Nanobody substitutions against a Strongyloididae SAM domain-containing protein

The target was a SAM domain-containing protein from Strongyloididae, possibly just one domain of it: MSRPYKINFHRPMCFWNANEVEAWLKIKKPKLALRYSGIFINNYVTGRVLVDLTEADLAEIGVNNHEERQELLVEIKKGRLTSDLDEMMKLKDI

The starting nanobody, numbered sequentially along the chain, was: QVQLVETGGGLVQPGGSLRLSCTASGFSFSSLNMTWYRQAPGKQRELVAVIFGSGRLTNYTDSVRGRFTISRDNTKNMVYLQMNSLKPEDTAVYYCNVRHSTSWGQGTQVTVSS

All structures and effects on binding described here were predicted by a model, and none was measured in a laboratory.

1. The first design combined F52->S and N59->D in the binder's CDR2. F52 had rested against target V49, L53, D57 and I61, while N59 had hydrogen-bonded to target T46 and the Y44 backbone and touched R48 and V49. The pair was predicted to be severely damaging, so the starting nanobody remained the incumbent. No reliable complex emerged. Removing a ring from a largely hydrophobic patch was a plausible cause, but the substitutions were not tested separately.

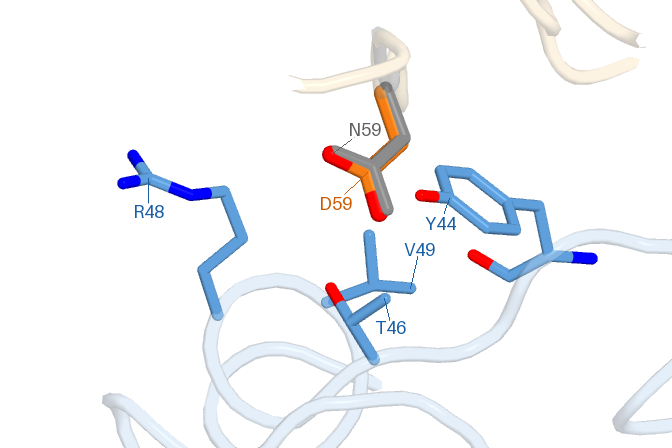
N59->D laid onto the earlier pose, with the old side chain gray, the new one orange, and target Y44, T46, R48 and V49 blue. Dashes in these pictures mark polar contacts in a single prediction; the description keeps to bonds found in a majority of the models.

2. R99->H replaced a CDR3 arginine that had touched target I61 and hydrogen-bonded to its backbone. This was predicted to be harmless but no improvement, and was not kept. Histidine made no lasting contact, suggesting that the arginine's interactions had been worth little overall.

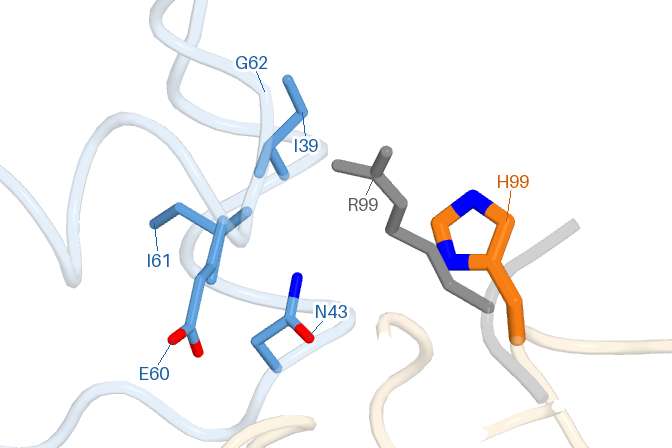
R99->H near target N43, I61 and G62.

3. G53->A in CDR2 came with R99->V. The glycine's backbone had hydrogen-bonded to target E60, and the arginine had reached target I61. Together they were predicted to be helpful, and both entered the incumbent. A53 kept the backbone bond and also leaned on E60. V99 settled against target N42 and N43, and binder H100 gained a hydrogen bond to N42. Closer packing in either loop could have explained the gain.

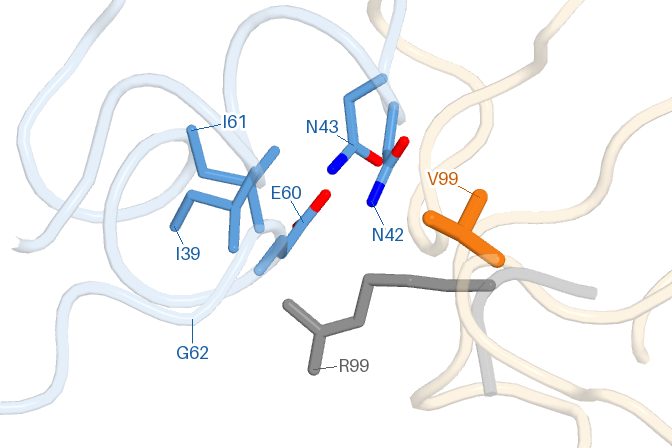
R99->V near target N42, N43 and I61.

4. V50->L and F52->H changed two CDR2 residues. V50 had only grazed target N43 and Y44, whereas F52 had lain against target L53, D57 and I61. The design was predicted to be very harmful and was discarded. Its placement on the target was uncertain. A polar ring may have suited the hydrophobic patch poorly, or the larger leucine may have crowded its neighbours.

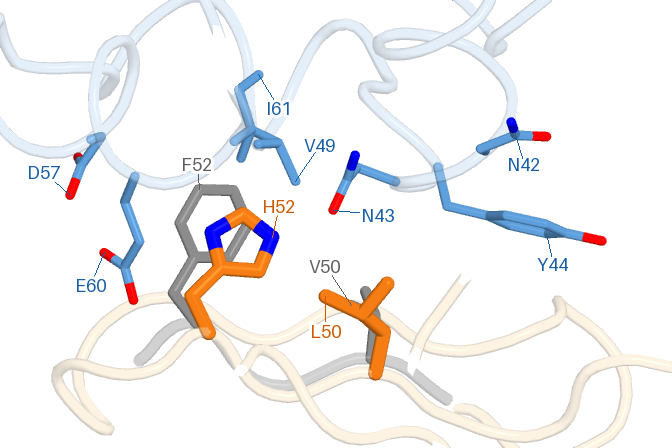
V50->L and F52->H near target N43, Y44, D57 and I61.

5. L57->I altered a CDR2 leucine that had touched target D57. Predicted to be advantageous, it was carried forward. Isoleucine kept that contact and added target V49, probably because branching closer to the backbone fitted this surface better.

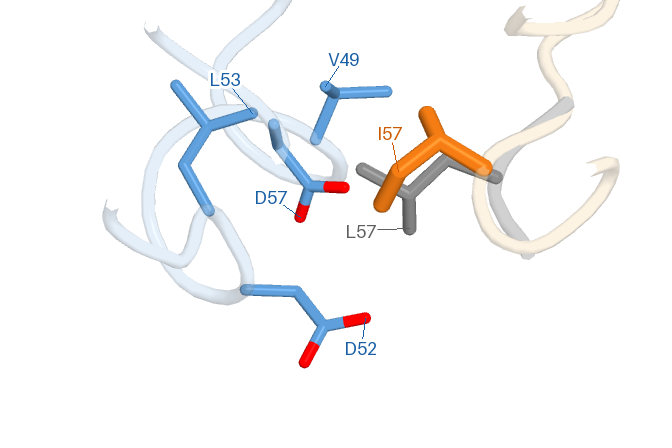
L57->I near target V49 and D57.

6. In CDR1, N33->P replaced an asparagine that had hydrogen-bonded to target N43. It was predicted to be tolerated, with essentially no change, and the incumbent stayed. Proline lay against target E60, while binder R65, V99 and H100 lost contacts with target R48, N43 and N42, respectively. The new packing may have offset those losses, though the contacts did not clearly explain the result.

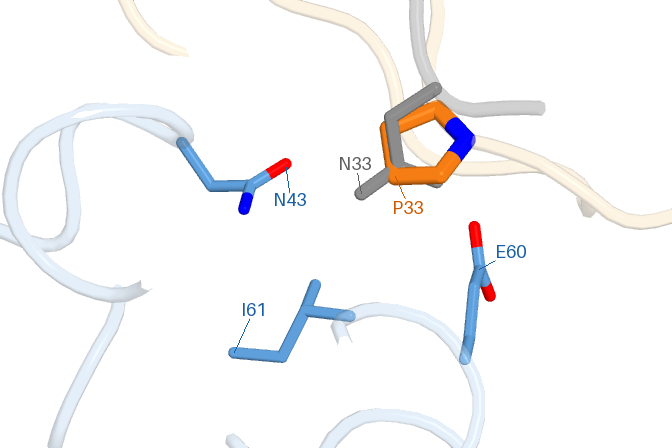
N33->P near target N43, E60 and I61.

7. V99->G and H100->P were made together in CDR3, where valine had touched target N42 and N43 and histidine had hydrogen-bonded to N42. The combination was predicted to be harmful and was dropped. Neither new residue held a stable contact. Losing the hold on this patch was the likely cost, and either residue could also have reshaped the loop.

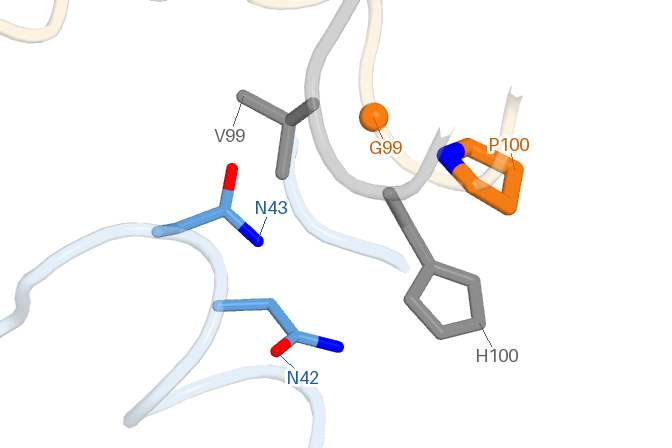
V99->G and H100->P beside target N42 and N43.

8. S54->T added a methyl group to a CDR2 serine that had hydrogen-bonded to target E60. The substitution was predicted to be damaging, so serine stayed. Threonine hardly reached E60, perhaps because its branch made the hydroxyl harder to point at the carboxylate.

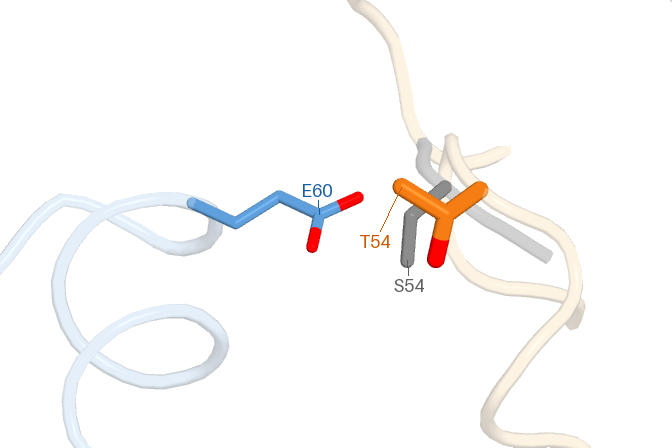
S54->T beside target E60.

9. H100->N exchanged the binder histidine that had hydrogen-bonded to target N42. This design was predicted to be helpful and became the incumbent. Asparagine preserved the bond and also nestled against N42, suggesting that a compact amide fitted there more closely than a ring.

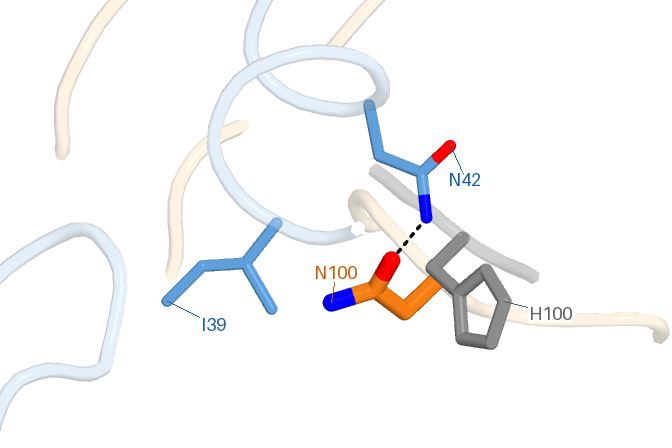
H100->N beside target I39 and N42.

10. R56->H replaced a CDR2 arginine that had formed salt bridges with target D52 and D57 and a hydrogen bond to the D52 backbone. It was predicted to be highly damaging and was rejected. Histidine managed only a hydrogen bond to D57, and binder V50 and S54 lost their respective contacts with target N43 and E60. A shorter, mostly neutral side chain presumably could not span the two acids.

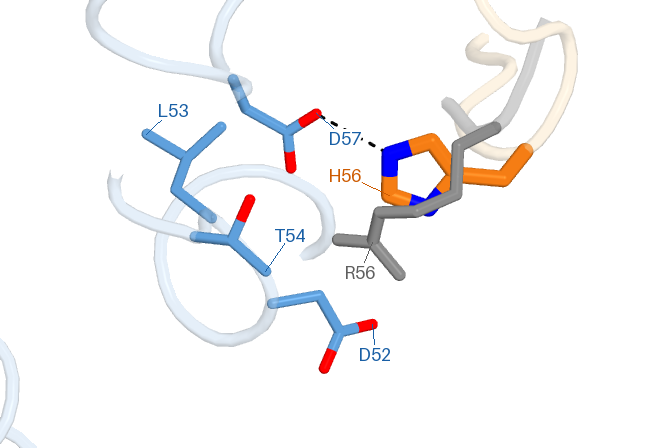
R56->H near target D52, T54 and D57.

11. V99->R restored the original binder residue in place of the valine lying against target N42 and N43. The reversal was predicted to be harmful, and valine was retained. Arginine regained its bond to the target I61 backbone, and binder S54 added a backbone bond to target E60. However, binder F52 no longer rested on N43, nor binder N100 on N42. This isolated a benefit of valine, and suggested that close packing here outweighed the extra hydrogen bonds.

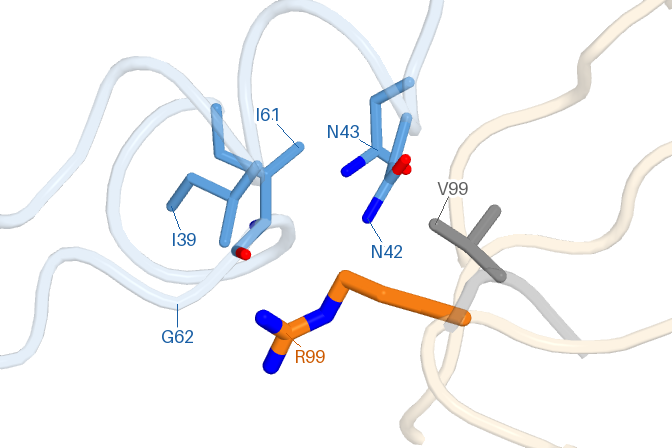
V99->R near target N42, N43 and I61.

12. N59->E changed the binder asparagine that had hydrogen-bonded to target T46 and the Y44 backbone while touching Y44, R48 and V49. Glutamate was predicted to be damaging and was not adopted. It kept a bond to T46 and formed a salt bridge with R48, but lost the backbone bond, and binder V50 and F52 came away from target N43. An amide can donate a hydrogen bond where a carboxylate cannot, which may have mattered more than pairing charges.

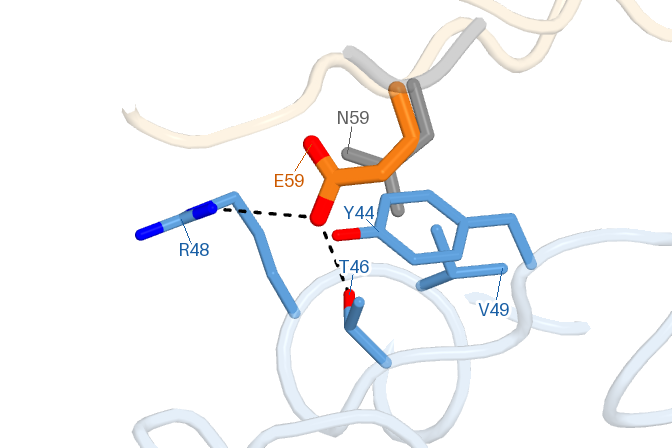
N59->E among target Y44, T46, R48 and V49.

13. R56->N put an amide in place of the binder arginine that had bridged target D52 and D57. The effect was predicted to be very harmful, leaving the incumbent unchanged. Asparagine found no consistent partner. Along with the histidine result, this pointed to a need for reach and positive charge.

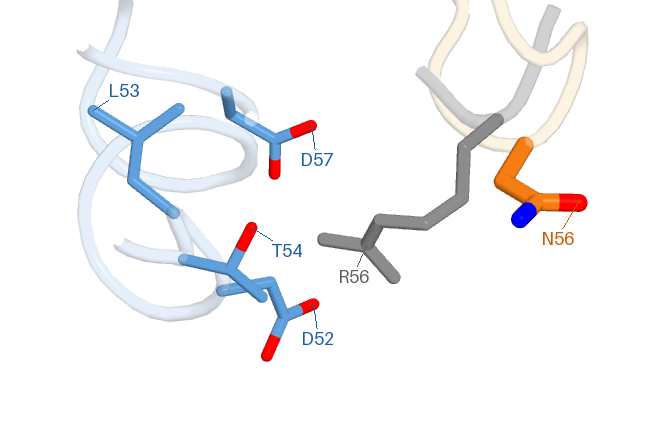
R56->N near target D52, T54 and D57.

14. I57->R replaced the binder isoleucine resting on target V49 and D57. It was predicted to be harmful, so isoleucine remained. The new arginine formed a salt bridge with D57, touched target D52 and bonded to its backbone. Meanwhile the V49 contact vanished, binder R56 lost its own bond to that backbone, and binder F52 lost target N43 and L53. The second arginine seemed to compete with the first and disturb the packing nearby.

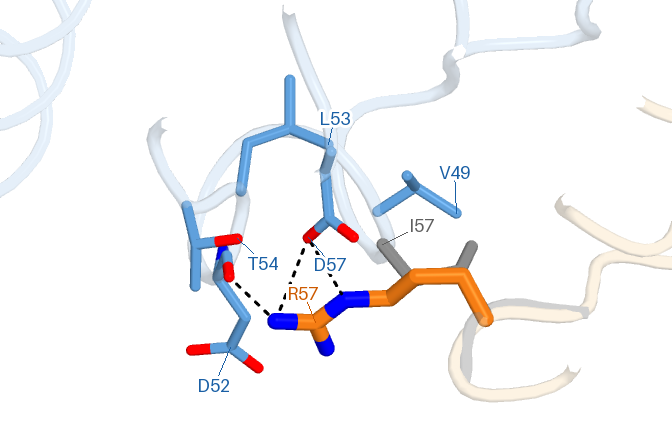
I57->R near target V49, D52 and D57.

15. V99->S was paired with N100->H. Valine had lain against target N42 and N43, and asparagine had both touched and hydrogen-bonded to N42. Predicted to be damaging, the pair was set aside. Serine hydrogen-bonded to N43, but histidine merely brushed target I39 and N42. Histidine had already fared worse than asparagine at this position, so serine's share of the loss was unclear.

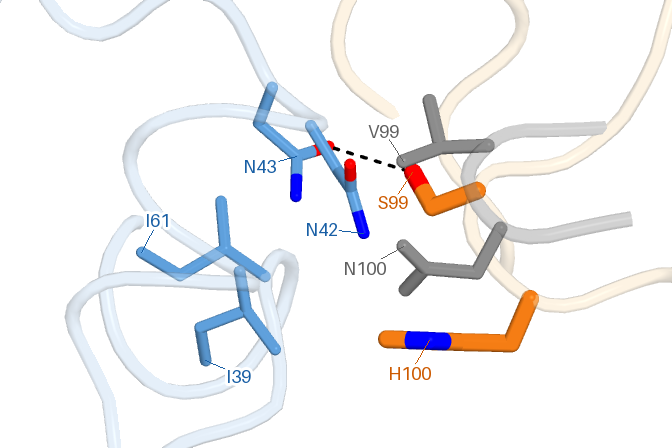
V99->S and N100->H near target I39, N42 and N43.

16. N33->W and N59->S replaced two binder asparagines, the first bonded to target N43 and the second to target Y44 and T46. This design was predicted to be severely harmful and went no further. It gave no dependable binding geometry. Tryptophan may have been too bulky, or serine too short to make both bonds.

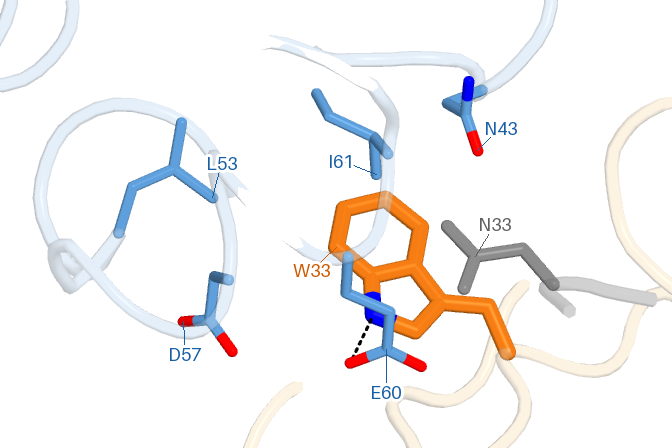
N33->W near target N43, E60 and I61.

17. R56->H was combined with N100->I, changing the binder's partner for target D52 and D57 and its partner for target N42. The result was predicted to be strongly damaging, and the incumbent stood. The nanobody could not be placed with confidence. R56->H alone had caused a large loss, so little could be inferred about isoleucine.

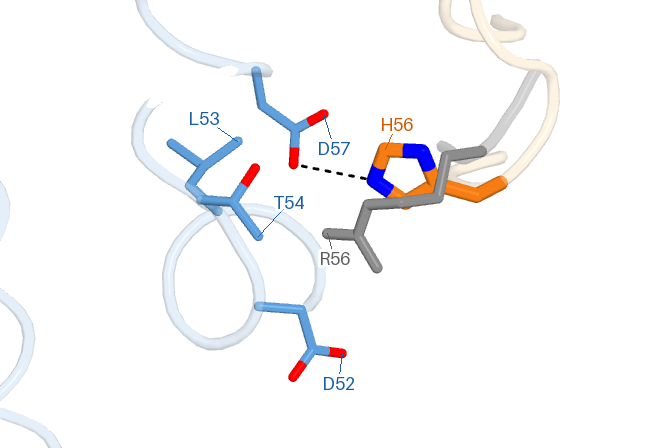
R56->H near target D52, L53 and D57.

18. T35->P in CDR1 accompanied F52->M. Threonine had made no regular contact, whereas phenylalanine had touched target N43, L53, D57, E60 and I61. The two were predicted to be very damaging, and neither was kept. With no trustworthy complex to inspect, the cause stayed open: methionine lacked the ring's broad face, and proline may have distorted the nanobody's backbone.

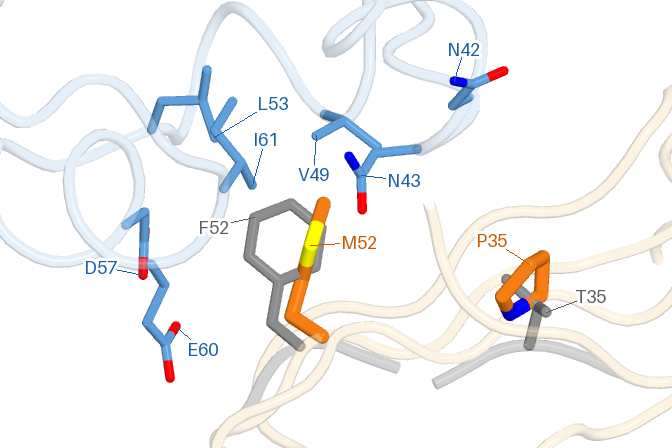
T35->P and F52->M with target N43, L53, D57, E60 and I61.

The best design carried G53->A, L57->I, R99->V and H100->N. It was predicted to be far better than the starting nanobody, with a confidently modelled interface: QVQLVETGGGLVQPGGSLRLSCTASGFSFSSLNMTWYRQAPGKQRELVAVIFASGRITNYTDSVRGRFTISRDNTKNMVYLQMNSLKPEDTAVYYCNVVNSTSWGQGTQVTVSS

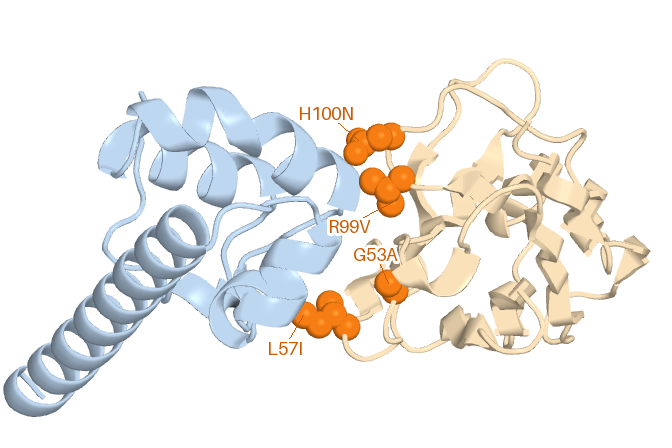
The final complex, with the target pale blue, the binder pale orange, and side chains that differ from the start as orange spheres.

The predictions favored an interface carried mainly by the binder's CDR2. The clearest preference was for a long, positive side chain at 56, spanning target D52 and D57. Around it they favored isoleucine at 57 against target V49, serine at 54 bonded to target E60, and asparagine at 59 bonded to target Y44 and T46. Phenylalanine at 52 over target L53 and I61, and alanine at 53 beside E60, also looked suitable, although neither position was changed alone. In CDR3, compact residues did best, with valine at 99 against target N42 and N43 and asparagine at 100 bonded to N42.

The changes to avoid, according to the predictions, were shorter neutral residues at binder position 56, branching at 54, and the glycine-proline pair at 99 and 100. Arginine at 57 or 99 and glutamate at 59 were also disfavored: each gained a salt bridge or hydrogen bond, but gave up existing contacts and was predicted to bind less well.